# Reading a Binder Interface on Dynein Light Chain

## How the starting design sits

The target is a dynein light chain from Spirotrichea, a small protein best known as a subunit of the dynein motor. The sequence shown may be one domain of it.

Target sequence: MSSSDEEVKEIPLPKNRIRFSDMPKHFQDKAIRLIESASQKHKLDKDLATDIKLTLDKDPILADECGGWHVIVGKSFASAITYQTKAVLFFDLLEGTNKTFLIFKTQ

The binder is a 67-residue miniprotein.

Starting binder sequence: SEEELLREAEEIVKAAGFKDEDGNPIVPEVTDFKILRDEDGNEETILIFARDKDGNRHLVIYPRELQ

The two are predicted to dock like this:
């Protein structure tokens, strides 16, 4: 038996589709939960993207000292980015308005 | 064919206009690409991964439906 401790209750992971991610699963899941929470507060993509960036940059686990997150929200977009390893997540949130998100850090 | 897709990916990366830290134009080398498909199996998005001589990682997201 690997552990006898009860799991801490967490907010369920929202329905999602990962298009690409190199983030560790724990960090990926946290980002998805924060993004879903922000999605409930904002209808306009620009306000949503801003809130996600501010939230991610303040998170003690997802933030770092050497740069902030960049956030793109939409239904379909082309992008050309340079990204920090283990810090890119491209996914669809399959709840609400079914938006697509790209979050990443630069070096 | 995979060869045609690689050539297309290289042209897309060349056109993307990547620059180094000094602002000089660069053309990162394509290291991988992935075709993402929708529920019906249709090509939805191409992901193009590339690296430059300094080891920086680049990604181009290219929807298959051109606007």
């Amino acid at each position: 038996m690997s552990s006898s401790d009860e799991e801490v209750k967490e907010i369920p992971l929202p329905k999602n589709r990962i298009r690409f991610s190199d983030m560790p699963k724990h960090f990926q899941d946290k980002a998805i939960r924060l993004i879903e929470s922000a999605s409930q507060k904002h209808k306009l993509d620009k306000d949503l993207a801003t809130d996600i960036k501010l939230t991610l940059d303040k998170d003690p686990i997802l933030a770092d000292e050497c740069g902030g997150w960049h956030v793109i929200v939409g239904k379909s977009f082309a992008s050309a980015i340079t990204y920090q390893t283990k810090a890119v997540l491209f996914f669809d949130l399959l709840e609400g308005t079914n938006k697509t998100f790209l979050i990443f850090k630069t070096q | 064919s995979e060869e045609e897709l690689l050539r297309e990916a290289e042209e897309i990366v060349k056109a993307a206009g990547f620059k180094d830290e000094d602002g000089n134009p660069i053309v990162p080398e394509v290291t991988d690409f992935k075709i993402l498909r929708d529920e019906d199996g249709n090509e939805e998005t191409i992901l193009i991964f590339a690296r430059d001589k300094d080891g920086n990682r680049h990604l181009v997201i290219y929807p298959r439906e051109l606007q």

Every effect on binding described here comes from computed structures and a computed interface score; nothing was measured in a laboratory.

In the starting model, binder strand 3 lies along a target strand. The backbones of R57, L59 and I61 hydrogen-bond with target Y83, I81 and S79. L59 also packs against target I81 and Y83, while I61 reaches target F90 and L102. On strand 2, binder F49 covers target F20, L47 meets F90, and E44 forms salt bridges (pairings of opposite charges) with target R17 and R19. Binder F18, in a loop, rests on target A80 and I81, and P63 sits against F77 and A78.

Each round below applies its mutations together to the reference, meaning the best design so far. Try to answer each problem before reading its solution.

## The paired strands over F20 and I81

Problem: The first round combines E44T, F49L and L59I. In the reference, binder E44 pairs with target R17 and R19, F49 packs on F20, and L59 packs on I81 and Y83. Is binding to the target diminished in the E44T, F49L, L59I variant?

Solution: Yes, diminished, according to the prediction. T44 keeps only a faint contact with target R19. L49 still covers F20, and I59 holds its old contacts and adds F20. The likely weak point is T44, since threonine has no charge to offer two arginines. The reference stays as it was.

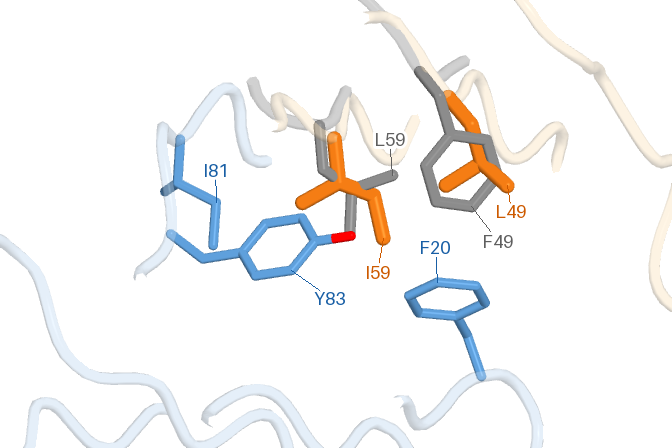
Close-up of L59I and F49L, with the old side chains in gray, the new ones in orange and target residues F20, I81 and Y83 in blue. These views use one predicted model apiece and draw its polar contacts as dashes; the discussion ignores those that don't recur across predictions.

Problem: Next come L59A and I61L, both on strand 3. Binder L59 packs on target I81 and Y83, and I61 on S79, F90 and L102; both also hydrogen-bond through their backbones. If L59A and I61L were made, would you call the result a stronger or weaker binder?

Solution: Weaker, and by a large margin in the prediction. The model no longer places the binder with confidence, so new contacts can't be read. Alanine's small side chain may leave too little greasy surface against I81 and Y83, but the round can't separate the two mutations. The reference is kept.

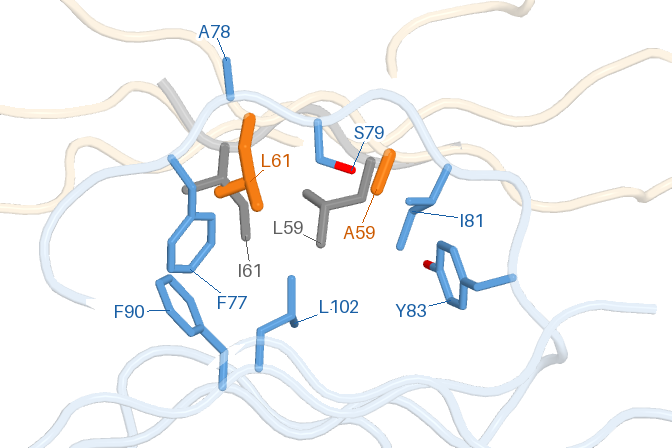
Close-up of I61L and L59A, with target residues F77, A78, S79, I81, Y83, F90 and L102 drawn.

Problem: This round joins K34Y and L36F on strand 1 with I61L on strand 3. Binder K34 only grazes target F20, L36 packs on R19, and I61 touches S79, F90 and L102. Rank K34Y, L36F, I61L against the reference: which binds the target more strongly?

Solution: The reference is predicted to bind far more strongly. Again the variant has no reliably modelled position on the target, so there are no contacts from which to argue a cause. The reference is unchanged.

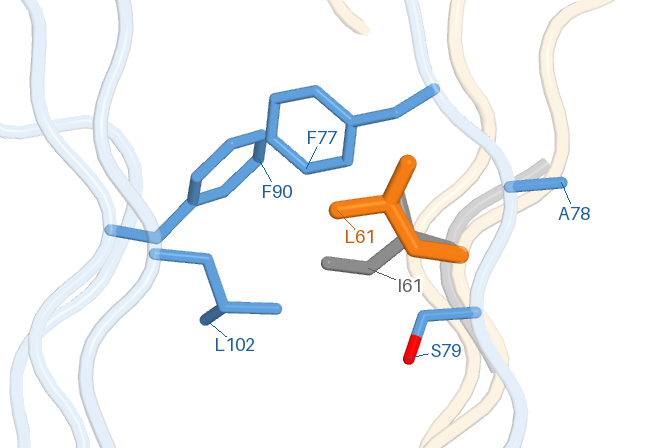
Close-up of I61L, with target residues F77, A78, S79, F90 and L102 drawn.

Problem: Consider F18T in the loop with T45M and F49M on strand 2. Binder F18 packs on target A80 and I81, T45 hydrogen-bonds to R19, and F49 packs on F20. Is the binding of the binder to the target lower or higher after F18T, T45M and F49M?

Solution: Lower, by prediction. T18 has no steady contact with the target. M45 trades its hydrogen bond for packing on F90, while M49 remains on F20. Small, polar threonine probably can't replace the greasy cover that phenylalanine gives A80 and I81. The reference carries on.

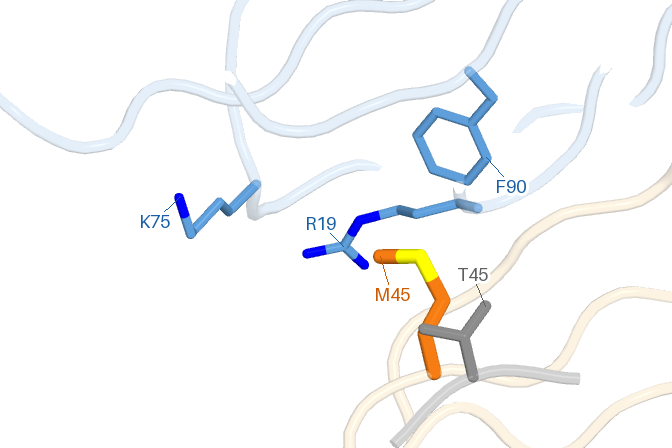
Close-up of T45M, with target residues R19, K75 and F90 drawn.

Problem: Now K34M is paired with I61L. Binder K34 barely meets target F20; I61 packs on S79, F90 and L102 and shares a backbone hydrogen bond with S79. How would you describe the impact of K34M and I61L on binding?

Solution: Negative, most likely, in the computed ranking. M34 gains packing on F20. L61 keeps F90 and its backbone bond, picks up F77, and loses its packing on S79 and L102. With contacts both won and lost, the cause remains unclear. The reference stands.

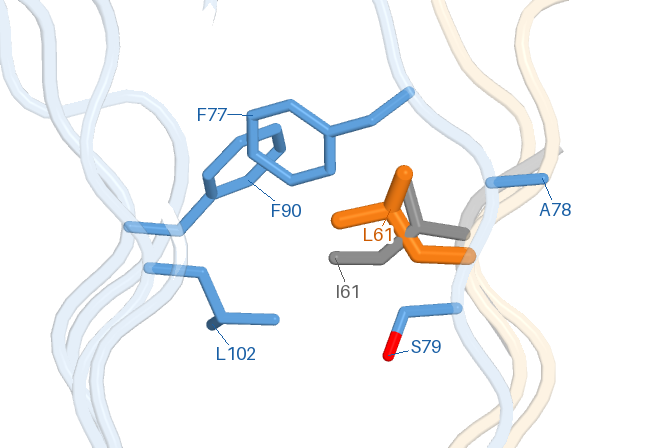
Close-up of I61L, with target residues F77, A78, S79, F90 and L102 drawn.

## The first strand, its loops and the helix

Problem: This round makes E21K and E39P in loops and L36Q on strand 1. Binder E21 and E39 have no steady target contact, while L36 packs on target R19. Would you expect E21K, L36Q and E39P to help this binder engage the target?

Solution: Yes, it should help, according to the prediction. Q36 hydrogen-bonds to the backbone of target R19 and still packs there; P39 packs on R17; K21 touches nothing. Elsewhere, E44 loses both salt bridges, so the gain isn't uniform. Polar glutamine may suit this site better than leucine because it can hydrogen-bond. All three mutations enter the new reference.

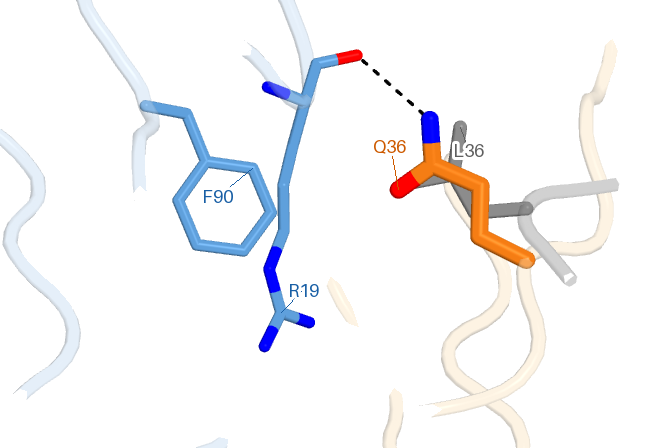
Close-up of L36Q, with target residues R19 and F90 drawn.

Problem: The new reference receives I12L in the helix, K19R in a loop and Y62M on strand 3. None of these binder residues has a steady target contact beforehand. Is binding to the target diminished in the I12L, K19R, Y62M variant?

Solution: No; it is predicted to be enhanced. M62 now packs on target A78, whereas L12 and the binder's R19 still touch nothing. The added greasy contact at M62 may contribute, though the round doesn't isolate it. All three mutations are carried forward.

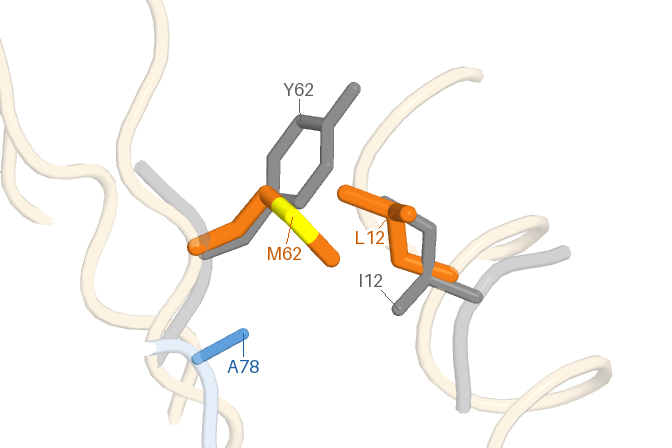
Close-up of Y62M and I12L, with target residue A78 drawn.

Problem: Here P39W, L47A and I61M are made together. Binder P39 lightly touches target R17, L47 packs on F90, and I61 packs on F90 and L102 while its backbone bonds with S79. If P39W, L47A and I61M were made, would you call the result a stronger or weaker binder?

Solution: Weaker, by prediction, despite many new contacts. W39 reaches target K75, D92 and N98, and binder D38 and D40 form salt bridges with K75. M61 gains F20, F77 and S79 but gives up L102. A47 touches F20 and no longer F90, perhaps because alanine is so much smaller than leucine. The reference doesn't change.

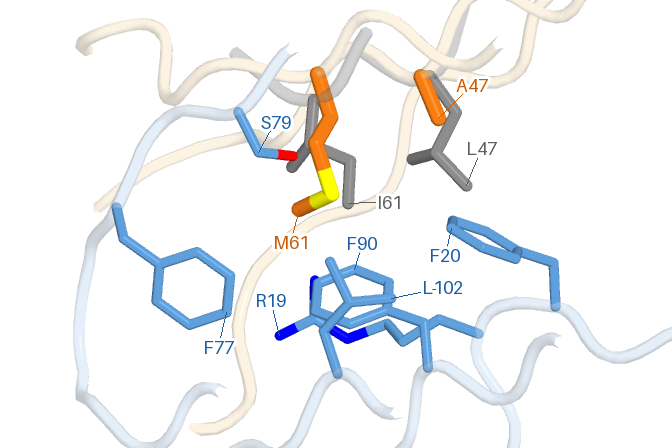
Close-up of I61M and L47A, with target residues R19, F20, F77, S79, F90 and L102 drawn.

Problem: Next are E11R in the helix and E43P in the loop before strand 2. Binder E11 has no steady target contact; E43 hydrogen-bonds to target S76. Rank E11R, E43P against the reference: which binds the target more strongly?

Solution: The variant appears stronger in the prediction. Neither new residue contacts the target, and the bond to S76 is gone, as is Q36's bond to the backbone of R19. Yet binder E44 regains its salt bridges with target R17 and R19, and that pairing of opposite charges may account for some of the gain. Both mutations join the reference.

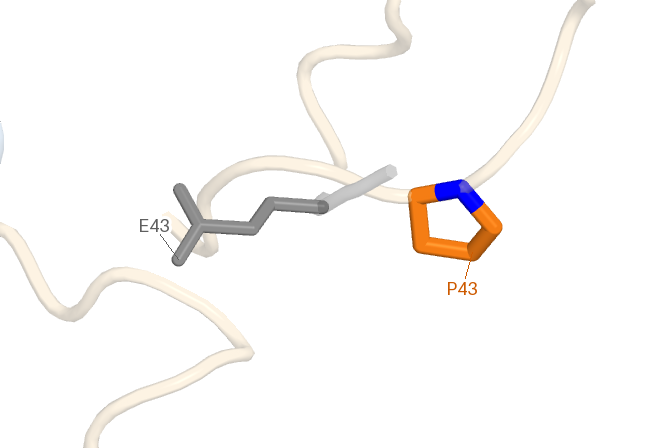
Close-up of E43P, with the old binder laid onto the new pose and no target residue close enough to be drawn.

Problem: This round tests D22N in a loop with Q36L and R37Y on strand 1. Binder D22 touches nothing on the target, Q36 packs on R19, and R37 skims R17. Is the binding of the binder to the target lower or higher after D22N, Q36L and R37Y?

Solution: Lower, in the computed ranking. L36 still packs on target R19, and Y37 makes a backbone hydrogen bond to R17. Meanwhile P39 loses R17, E44 stops packing on R19, and L66 leaves F77. These losses are scattered, and no single mutation clearly explains them. The reference is retained.

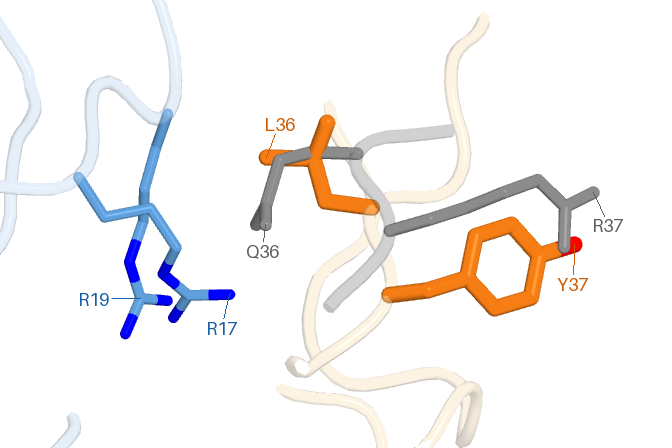
Close-up of Q36L and R37Y, with target residues R17 and R19 drawn.

Problem: Take A16V in the helix and D38K in a loop. Binder A16 just reaches target A80, and D38 just reaches R17. How would you describe the impact of A16V and D38K on binding?

Solution: Strongly negative, most likely, as modelled. V16 now packs on A80, but F18 loses I81, P39 loses R17, and E44 no longer packs on R19. K38 has no steady contact. Putting a positive charge near target R17, where a negative one had been, is a plausible cause. The reference remains in place.

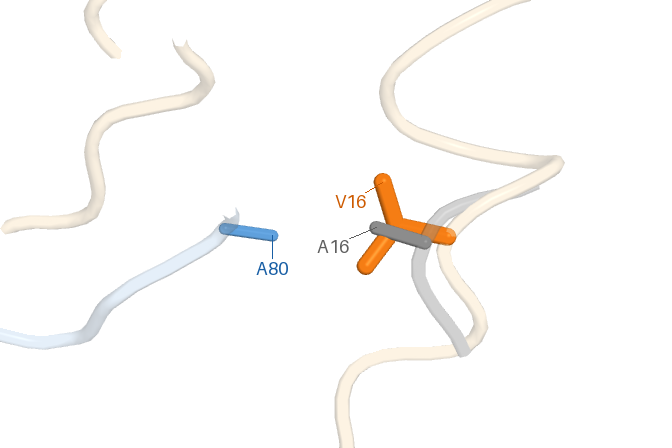
Close-up of A16V, with target residue A80 drawn.

## Strand 3 and its neighbours

Problem: R57Q and I61H both fall on strand 3. Binder R57 packs on target Y83 and T85, and I61 on F90 and L102; their backbones bond with Y83 and S79. Would you expect R57Q and I61H to help this binder engage the target?

Solution: No, it should hinder engagement, and the predicted drop is large. Both backbone pairings survive, and each new side chain adds a hydrogen bond, Q57 to Y83 and H61 to S79. However, Q57 loses T85 and H61 loses L102. Polar histidine is probably a poor match for greasy surroundings. The reference is untouched.

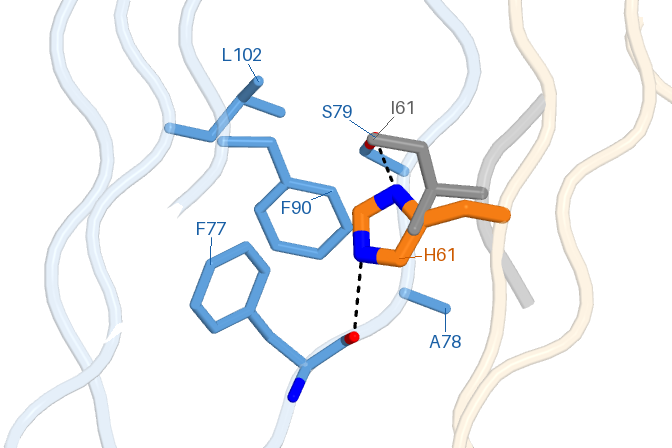
Close-up of I61H, with target residues F77, A78, S79, F90 and L102 drawn.

Problem: F18W in the loop is joined by L59K on strand 3. Binder F18 packs on target A80 and I81; L59 packs on I81 and Y83 and bonds with I81 through its backbone. Is binding to the target diminished in the F18W, L59K variant?

Solution: Yes, greatly diminished in the prediction. The model offers no dependable placement, so the new contacts are unknown. Lysine's charge would be costly to bury where leucine had met I81 and Y83, which is a likely but unproven reason. The reference holds.

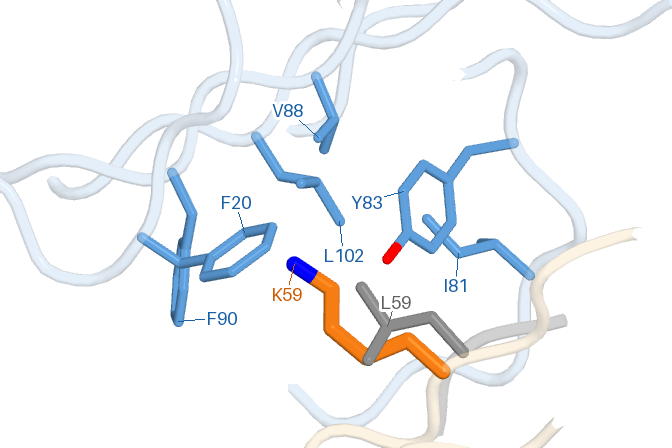
Close-up of L59K, with target residues F20, I81, Y83, V88, F90 and L102 drawn.

Problem: L47V and F49M on strand 2 are combined with I61L on strand 3. Binder L47 packs on target F20 and F90, F49 on F20, and I61 on F90 and L102. If L47V, F49M and I61L were made, would you call the result a stronger or weaker binder?

Solution: Weaker, by prediction. M49 and L61 keep the contacts of the residues they replace, but V47 keeps only F20. Valine is smaller than leucine, which may be why F90 is lost. New contacts from K34, L59 and V60 don't make up for it in the ranking. The reference stays.

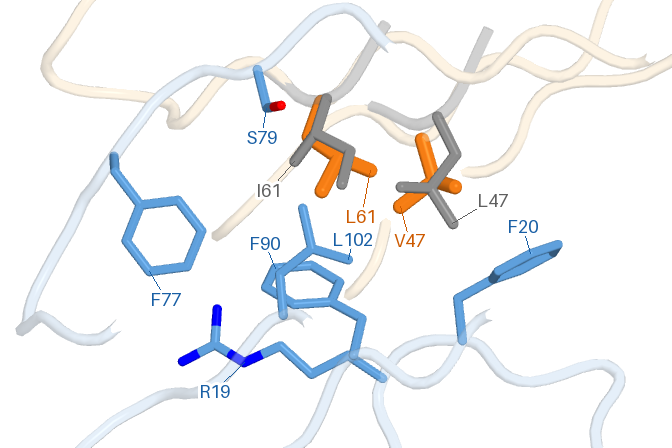
Close-up of I61L and L47V, with target residues R19, F20, F77, S79, F90 and L102 drawn.

Problem: L59M and V60I are neighbours on strand 3. Binder L59 packs on target I81 and Y83, with a backbone bond to I81; V60 brushes S79 and A80. Rank L59M, V60I against the reference: which binds the target more strongly?

Solution: The reference is predicted to bind more strongly. M59 reproduces every contact of L59, and I60 packs more firmly on A80. The losses lie elsewhere: P39 from R17, E44's packing from R19, and L47 from F20. The contacts at the mutated positions don't explain the result. The reference is kept.

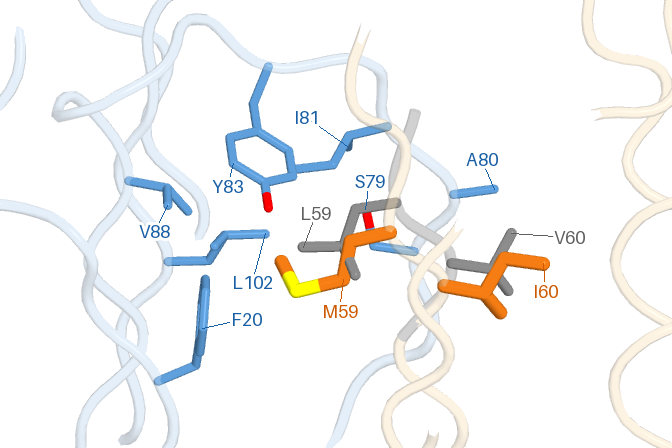
Close-up of L59M and V60I, with target residues F20, S79, A80, I81, Y83, V88 and L102 drawn.

Problem: This round makes L47F on strand 2, P63L at the end of strand 3 and E65K in the loop after it. Binder L47 packs on target F20 and F90, P63 on F77 and A78, and E65 hydrogen-bonds to S76. Is the binding of the binder to the target lower or higher after L47F, P63L and E65K?

Solution: Lower, in the prediction, although contacts multiply. F47 adds R19, L63 reaches K75, F77, F90 and T100, and K65 forms a salt bridge with D92 along with several hydrogen bonds. But K65 also lies close to target R19, and repulsion between like charges may offset some of that. The reference continues.

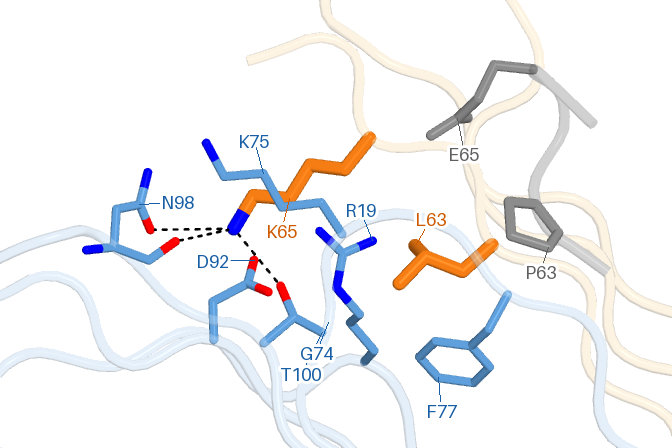
Close-up of P63L and E65K, with target residues R19, G74, K75, F77, D92, N98 and T100 drawn.

Problem: F18V is now tried with F49L and L59I. Binder F18 packs on target A80 and I81, F49 on F20, and L59 on I81 and Y83. How would you describe the impact of F18V, F49L and L59I on binding?

Solution: Negative, most likely, as computed. L49 stays on F20, and I59 keeps its contacts and adds F20, but V18 has no steady contact. Valine is probably too small to cover A80 and I81 as phenylalanine does. The reference is not replaced.

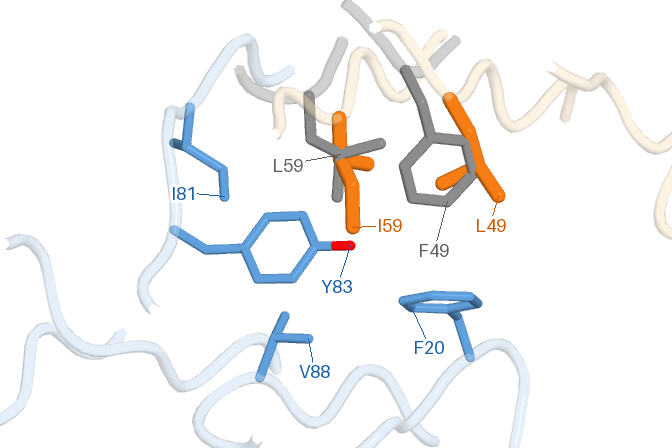
Close-up of L59I and F49L, with target residues F20, I81, Y83 and V88 drawn.

Problem: Finally, A16G in the helix meets E44Q on strand 2 and P63V on strand 3. Binder A16 grazes target A80, E44 pairs with R17 and R19, and P63 packs on F77 and A78. Would you expect A16G, E44Q and P63V to help this binder engage the target?

Solution: No, it should hinder engagement, with a large predicted loss. Q44 only brushes the two arginines. V63 gains F90 and a backbone bond with F77 but loses A78, and G16 still grazes A80. Glutamine is neutral, so losing the salt bridges is a likely contributor. The reference stands.

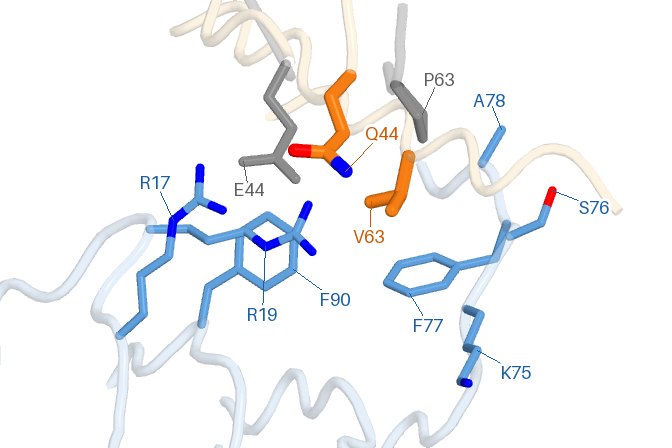
Close-up of P63V and E44Q, with target residues R17, R19, K75, S76, F77, A78 and F90 drawn.

## The whole interface

The best design is therefore the reference formed by E11R and E43P on top of the two earlier accepted sets: E21K, L36Q, E39P, and I12L, K19R, Y62M. It is predicted to bind far better than the starting design, and its modelled interface is confident.

Final binder sequence: SEEELLREAERLVKAAGFRDKDGNPIVPEVTDFKIQRDPDGNPETILIFARDKDGNRHLVIMPRELQ

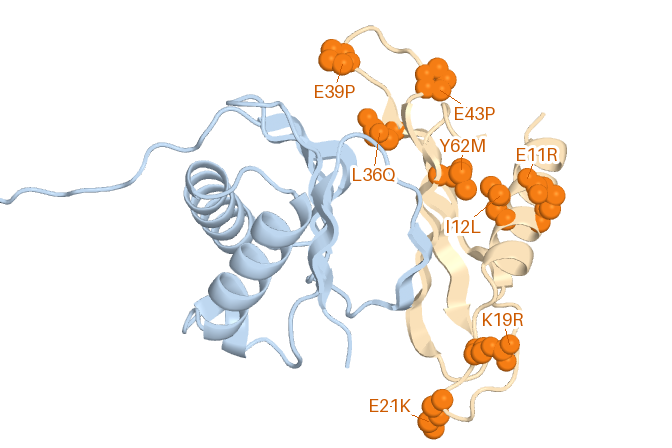
The whole final complex, with the target in pale blue, the binder in pale orange and the side chains that differ from the start as orange spheres.

## What this target wants from a binder

Every round changed at least two residues, so these lessons are what the predictions favor, not proven effects of single mutations.

The core is greasy. The predictions favor leucine at binder position 59 against target I81 and Y83, and isoleucine at 61 against F90 and L102. Even close relatives there came in rounds that ranked worse, and the rounds with alanine or lysine at 59, or histidine at 61, ranked far worse. Leucine at 47 and phenylalanine at 49 and 18 complete the cover over F20, F90, A80 and I81. Smaller residues at 18 lost their contact, yet bulkier ones at 18 and 47 brought no predicted gain either.

The rim is charged. Target R17 and R19 favor glutamate at 44, and neutral replacements lost the salt bridges. One accepted round also lost them, so they are helpful rather than decisive. Glutamine at 36 looks preferable to leucine beside R19, and proline is favored at 39 and 43, though company in those rounds blurs the credit. Extra positive charge near the arginines, as at 38 or 65, is best avoided.

At the far end, methionine at 62, proline at 63 and glutamate at 65 fit target A78, F77 and S76. The accepted changes at 11, 12, 19 and 21 touch nothing on the target, so their role stays open. Finally, more contacts did not reliably mean a better prediction: several crowded variants still ranked below the reference.